Designing a nanobody against a Flavobacteriales cytidyltransferase-like protein

Target, a cytidyltransferase-like domain-containing protein from a Flavobacteriales bacterium: MKEGEDKTAVFSFGRMNPPTTGHGKLIKKVMSVAKKVGGIPMIYPSKTEDKKKNPLTYKTKVEVLTDVFGDVINTNTNIKTPFDVLEYLNKKKFSKVVFVVGSDRVAEFQKNMSKFVESDLENIKDFSVVSAGDRDPDAEGVKGISGSKMREYVKKDKFKKFTVGLMTNNSKLAKKVFKELQKRMK

Starting nanobody, numbered sequentially along the chain: QVQLVESGGGLVQAGGSLKVSCAASGRSFRFLDMAWFRQAPGKEREFVSGILHDGSTDYADSVKGRFTISRDNTKNTVSLQMDSLKPEDTAVYYCAAKYMSIYFDLDEGDMKYWGQGTQVTVSS

In silico complex, binder last:
Amino acid sequence: MKEGEDKTAVFSFGRMNPPTTGHGKLIKKVMSVAKKVGGIPMIYPSKTEDKKKNPLTYKTKVEVLTDVFGDVINTNTNIKTPFDVLEYLNKKKFSKVVFVVGSDRVAEFQKNMSKFVESDLENIKDFSVVSAGDRDPDAEGVKGISGSKMREYVKKDKFKKFTVGLMTNNSKLAKKVFKELQKRMK
Amino acid sequence: QVQLVESGGGLVQAGGSLKVSCAASGRSFRFLDMAWFRQAPGKEREFVSGILHDGSTDYADSVKGRFTISRDNTKNTVSLQMDSLKPEDTAVYYCAAKYMSIYFDLDEGDMKYWGQGTQVTVSS
Repeated sequence: MKEGEDKTAVFSFGRMNPPTTGHGKLIKKVMSVAKKVGGIPMIYPSKTEDKKKNPLTYKTKVEVLTDVFGDVINTNTNIKTPFDVLEYLNKKKFSKVVFVVGSDRVAEFQKNMSKFVESDLENIKDFSVVSAGDRDPDAEGVKGISGSKMREYVKKDKFKKFTVGLMTNNSKLAKKVFKELQKRMK
Repeated sequence: QVQLVESGGGLVQAGGSLKVSCAASGRSFRFLDMAWFRQAPGKEREFVSGILHDGSTDYADSVKGRFTISRDNTKNTVSLQMDSLKPEDTAVYYCAAKYMSIYFDLDEGDMKYWGQGTQVTVSS
């Protein structure tokens, strides 16, 4: 397969509800890996909205992310999991894809996503998962992650503690995110 | 792209048992996290039970010890064995799916594919 016909995507995925400093570190790693391999860095925030773990609206989430990271933030109307990103990139004819995840998730995703690419996706020819170095800021799938702590601070009206963990230092956006979370979580 | 079809609903006496099943179309089943939700008249749809692509299970507190979820990757099915049924279990039961993710959560908002539902009625 010829390299010149093919595009390389280097991506990660996150709930980012709200975007934290841990997500910021992950995004910077994606950008670093993309530069190293000559690929396009792409961050896909989940579009899911609900009262439990996704109370921040997609619009506000993207506003915060793009204020910090600009064009690296990719919007899509139907991304809920990393597999949805693979389907999207395959539809867009990317032939090489690198998924950057927390070190604790590499083996599982490499195994399962490689099988998925081989069995279900015809355009992606080269797929790999690489470590971000640190544990994934969203990876637990259980209660008690840093996003959960951030939402706890909102419930307890702890704005100052909330801002310490928030991705942006923009005080106007920080206040907007805090107030929106207060309203949407009740 | 993924189509889910429930079966096995019906009428059963309190204290009885019933098994509902969900058949998934397509080649992607082994990569799916599967869940059952239910909705009683006038109530919000609620999580009942889920089973991840790797076989790990979870249950709502109200059904723990009475319901057992299982999957068969060769037949592309997920099943919910419901024992010691109560009138409060009366609802439309929905099969739902999403691709595996970084998260363990099987919340309603995370589900991408939904079946049409099957009615389970538990009489007193």

All structures and binding effects here are computed predictions, not measurements.

1. If Y99W/D105K/G109I went into the binder's CDR3 loop, would the predicted complex be more or less stable? Far less stable, so the starting design remains the reference, the best design so far. Originally, Tyr99 lies against the target's Phe83 and Phe116 and hydrogen-bonds to Glu87, while Asp105 forms salt bridges with the target's Arg15 and Lys53. The variant cannot be placed reliably, but a lysine facing those positive residues is a plausible liability.

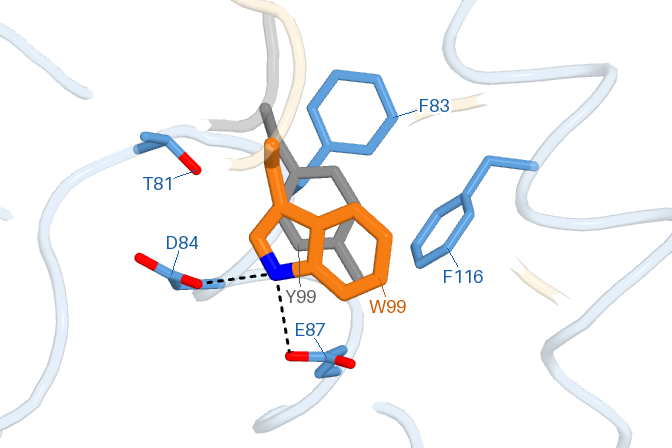
Y99W near the target's Phe83, Glu87 and Phe116, with the old side chain gray, the new one orange and target residues blue. Here and below, any dashes link polar atoms that lie close in one sampled model; the text goes by what most predictions agree on, which may be fewer bonds.

2. Does the S101H/D105Y/D107E/G109E variant still hold onto the target as well as before? No, it is predicted to hold on far less well. In CDR3, His101 adds contact with the target's Pro82, but Tyr105 forfeits both salt bridges, and the binder's Ile102 loses its backbone hydrogen bond to the target's Arg105. Losing the charge pairs probably hurts, though no substitution is tested alone.

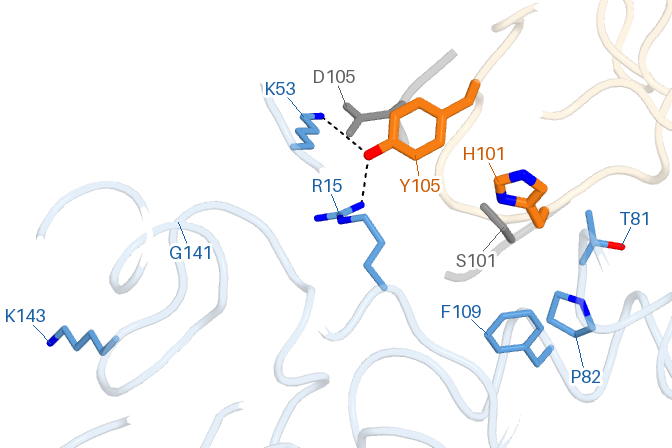
S101H and D105Y near the target's Arg15, Lys53, Thr81 and Pro82.

3. Briefly: F31I and predicted binding? No real effect, and the reference stays. In CDR1, Phe31 touches the target's Phe83, Lys115 and Phe116. Isoleucine keeps both phenylalanine contacts and trades Lys115 for Asn112, suggesting that this patch needs a hydrophobic partner but not necessarily a ring.

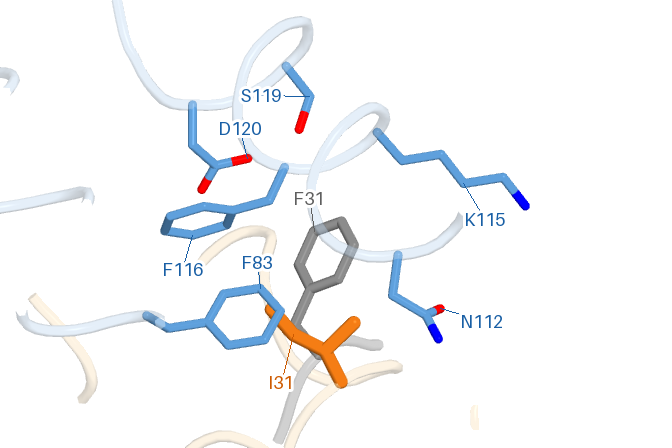
F31I among the target's Phe83, Asn112, Lys115 and Phe116.

4. Does the M100Q/I102L/D110E variant hold on to the target more tightly? Seemingly yes, in the model, and it becomes the reference. Like the methionine before it, Gln100 rests against the target's Phe83 and Phe109, but its amide also hydrogen-bonds to Glu108 and Asn112. Leu102 keeps isoleucine's hydrophobic contacts with the target's Phe13, Pro82 and Phe109. The longer Glu110 retains the salt bridge to the target's Arg15 and reaches Thr48 and Asn54. Any of these CDR3 changes could contribute.

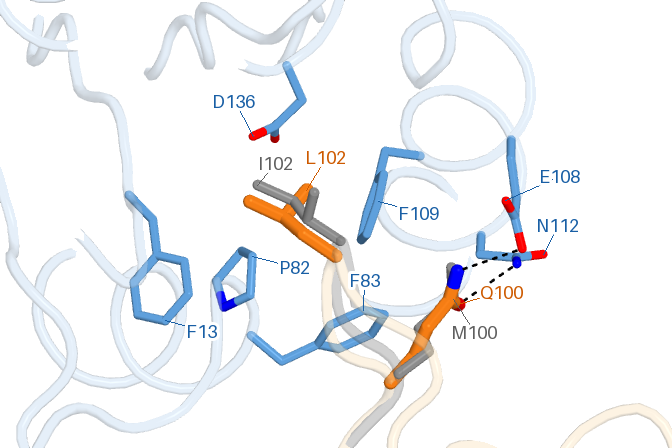
I102L and M100Q beside the target's Phe13, Pro82, Phe83, Glu108, Phe109 and Asn112.

5. With L102S in the binder, would the modelled complex be more or less stable? Much less stable. Serine hydrogen-bonds to the target's Arg105 and Glu108 but gives up leucine's contacts with Phe13, Pro82 and Phe109. The binder's Phe31 and Gln100 also come away from the target's Phe83. New polar bonds apparently cannot make up for vacating this hydrophobic pocket.

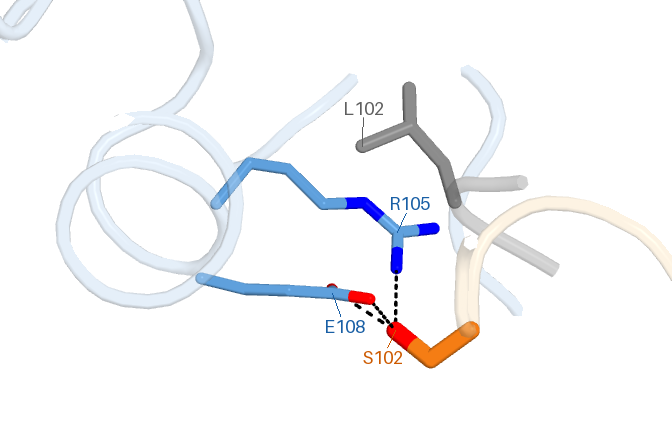
L102S near the target's Arg105 and Glu108, with the old binder laid onto the new pose.

6. Is the S28G/S101Y/L102E/Y103D variant expected to hold onto the target as well as before? No, it holds on less well. Tyr101 takes over the target's Phe13, Pro82 and Phe109, while Glu102 sits beside the like-charged Glu108. The binder's Tyr103 had hydrogen-bonded to the target's Asp138 and the backbone of Arg15, and aspartate keeps neither bond. Charge repulsion and these lost bonds may outweigh the new ring's packing.

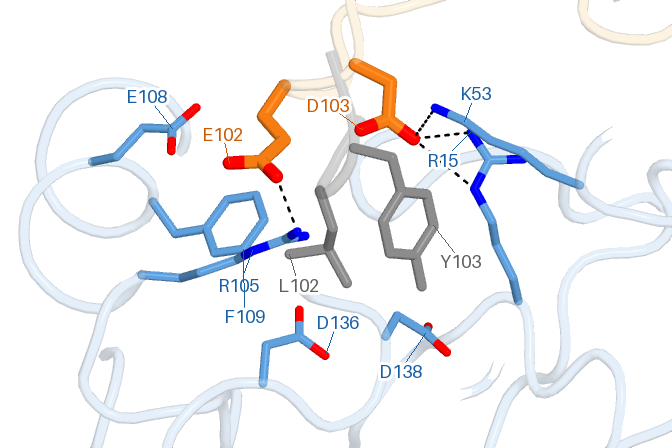
Y103D and L102E near the target's Arg15, Glu108, Phe109 and Asp138.

7. Briefly: what does K98R do to computed binding? It improves it, and this variant is the new reference. Lys98 in CDR3 has no lasting contact with the target, whereas arginine leans against the target's Thr81. The binder's Gln100 gains a backbone hydrogen bond to that threonine, and its Lys112 gains a salt bridge to the target's Glu87. Arginine's broad, flat tip may help seat the loop.

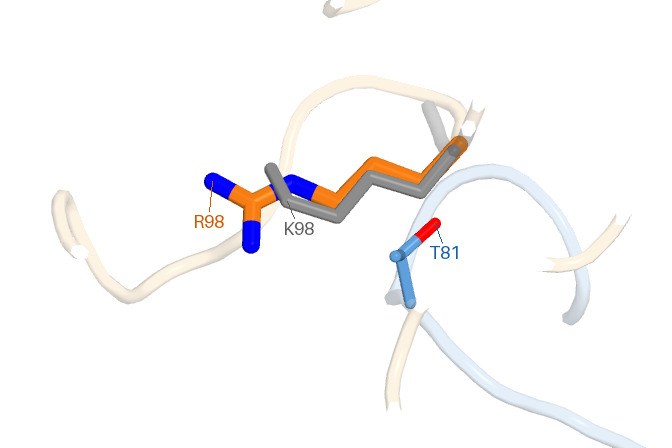
K98R beside the target's Thr81.

8. Is the R27Y/L102H/E110D variant predicted to grip the target more tightly? Seemingly not; its grip loosens greatly. Tyr27 in CDR1 only grazes the target, as arginine did, and Asp110 keeps the salt bridge to the target's Arg15. His102 retains leucine's pocket contacts and adds a hydrogen bond to the target's Asp136, while the binder's Gln100 loses its bond to Thr81. The contacts hardly explain so large a drop, though burying a polar ring could be costly.

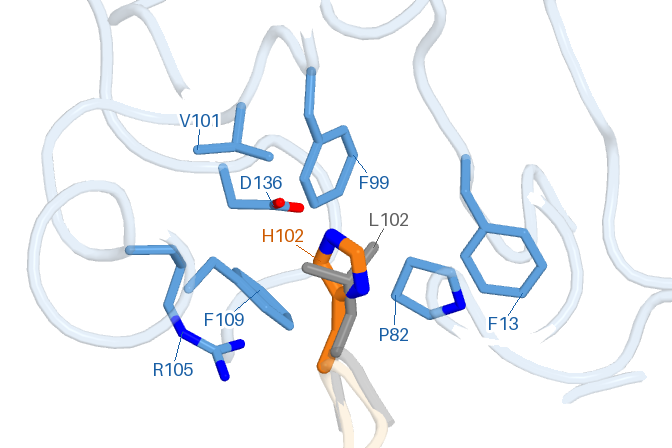
L102H among the target's Phe13, Pro82, Arg105, Phe109 and Asp136.

9. If R27Y/R98T/Y99R/Y103H went into the binder, would the computed complex gain or lose stability? It would lose a great deal. No trustworthy binding arrangement emerges, so the new contacts are unknown. The variant replaces Arg98, which meets the target's Thr81, and both interface tyrosines of CDR3. Removing several supports at once is the likely trouble.

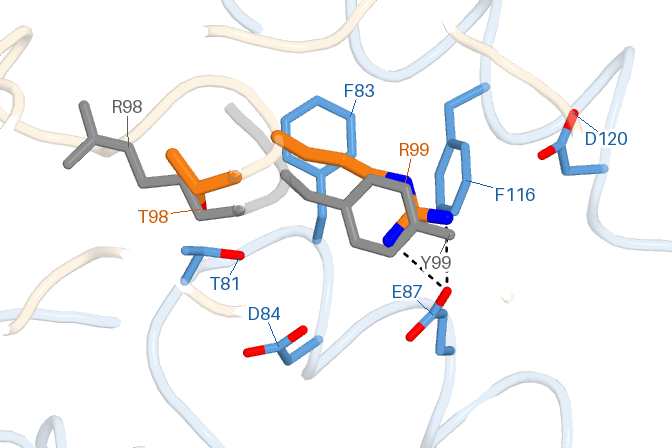
Y99R and R98T near the target's Thr81, Phe83, Glu87 and Phe116.

10. Does the S28T/L106F/D107P/G109D variant still hold onto the target as well as before? Yes, and even better by prediction, so it takes over as the reference. Pro107 removes a negative charge near the target's Asp50 and rests on Thr48. Asp109 keeps glycine's backbone bond to the target's Lys80, while also touching Thr48 and hydrogen-bonding to the Glu49 backbone. Thr28 loses serine's bond to the target's Asp120, and residue 106 still makes no consistent contact. A better fit to the target's Thr48 loop is the likeliest explanation, though the changes are not separated.

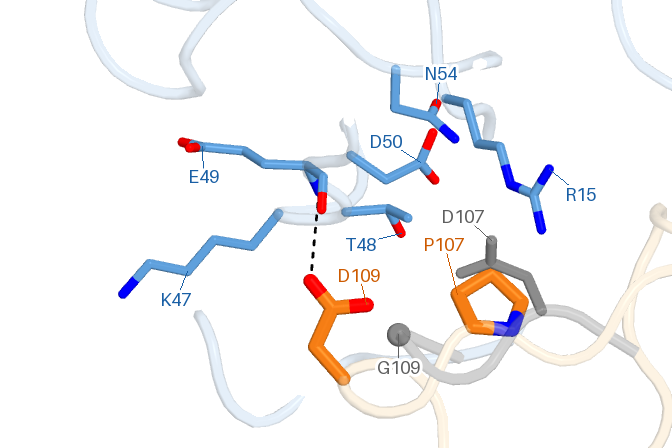
G109D and D107P by the target's Thr48, Glu49 and Asp50.

11. Briefly: R30F and modelled binding? Essentially no effect, and it is not carried forward. Arg30 in CDR1 only brushes the target's Lys115 and Ser119. Phenylalanine settles against Lys115, but this peripheral contact seems to add little.

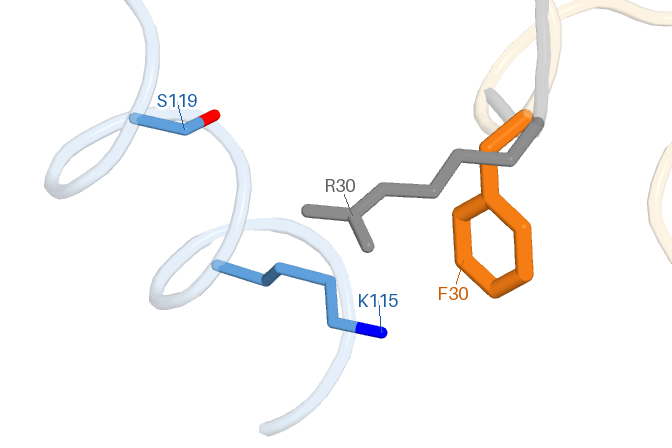
R30F near the target's Lys115 and Ser119.

12. Does the F104Y/D105T/D109G/E110D variant hold on to the target more tightly? Seemingly not; its predicted grip loosens. Tyr104 gains a hydrogen bond to the target's Arg105. However, Thr105 replaces the salt bridges to the target's Arg15 and Lys53 with a hydrogen bond to Arg15, and the shorter Asp110 no longer pairs with that arginine. Gly109 gives up the target's Thr48 and Glu49. Leaving the positive patch without acidic partners probably contributes.

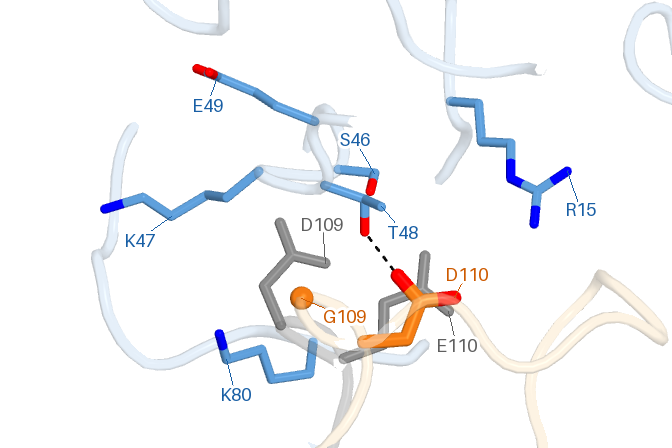
E110D and D109G near the target's Arg15, Thr48, Glu49 and Lys80.

13. If the binder carried T28G/R30E/R98A/F104D, would the predicted complex be more or less stable? Less stable. The old residues at 28, 30 and 104 make only faint contact, and their replacements make as little or less. Ala98 scarcely reaches the target's Thr81, and the backbone bond from the binder's Gln100 to Thr81 disappears. This mirrors trial 7 and points to the loss of Arg98, without isolating it.

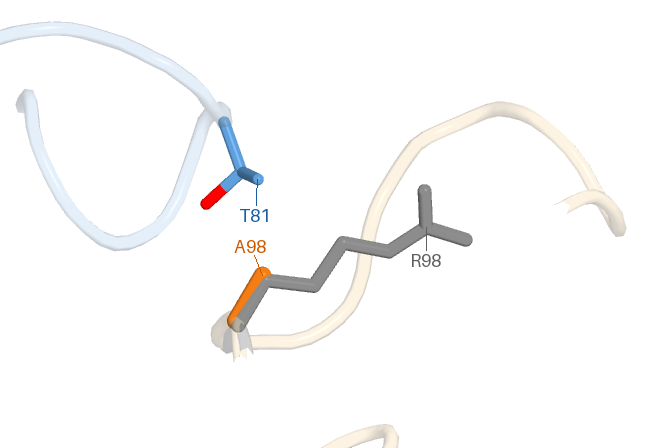
R98A beside the target's Thr81.

14. Is the Y99G/L102V/Y103W/M111E variant computed to hold onto the target as well as before? No, it holds on far less well, and no dependable complex is found. Glycine removes the ring lying against the target's Phe83 and Phe116, valine offers less bulk to the Phe13 pocket, and tryptophan lacks tyrosine's hydroxyl. Each could matter, while the replaced Met111 only skims the target's Lys80.

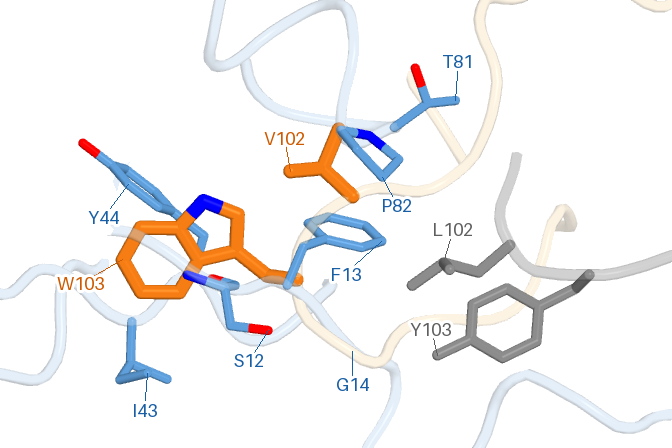
Y103W and L102V near the target's Phe13, Gly14 and Pro82, with the variant laid onto the earlier design's pose.

15. Briefly: F31Y and expected binding? It impairs it. Tyrosine touches the same target residues as phenylalanine, Phe83, Lys115 and Phe116, although the binder's Gln100 loses its bond to Thr81. The contacts offer little explanation. Since isoleucine is tolerated here, the added hydroxyl may be unwelcome on a largely nonpolar patch.

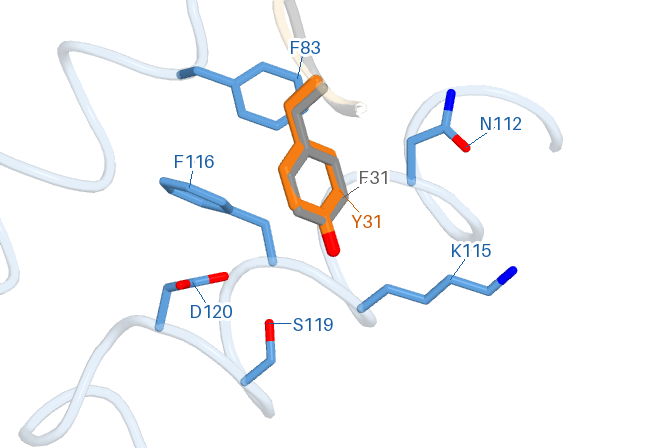
F31Y among the target's Phe83, Lys115 and Phe116.

The best design is the reference from trial 10, which carries S28T/K98R/M100Q/I102L/L106F/D107P/G109D/D110E and is predicted to bind far better than the start: QVQLVESGGGLVQAGGSLKVSCAASGRTFRFLDMAWFRQAPGKEREFVSGILHDGSTDYADSVKGRFTISRDNTKNTVSLQMDSLKPEDTAVYYCAARYQSLYFDFPEDEMKYWGQGTQVTVSS

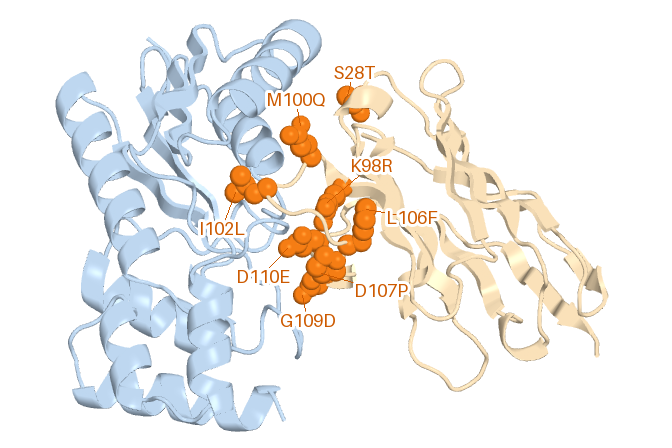
The whole final complex, with the target pale blue, the binder pale orange and side chains that differ from the start as orange spheres.

The predictions favor a binder that covers the target's hydrophobic surfaces, mostly with CDR3, and matches the polar groups around them. Leucine or isoleucine at binder position 102 suits the pocket of Phe13, Pro82 and Phe109. Tyr99, together with phenylalanine or isoleucine at 31, covers the target's Phe83 and Phe116. Gln100 bonds to the target's Glu108 and Asn112, Tyr103 to Asp138 and the Arg15 backbone, and Arg98 rests on Thr81.

The target's Arg15 and Lys53 favor acidic partners, supplied by Asp105 and Glu110, while its Asp84 and Glu87 pair with the binder's Lys112. Pro107 and Asp109 fit against the target's Thr48 loop. The predictions argue against a small or polar residue at 102, tyrosine at 31 and, from combined substitutions only, removing Arg98, Tyr99, Tyr103 or the negative charge at 105.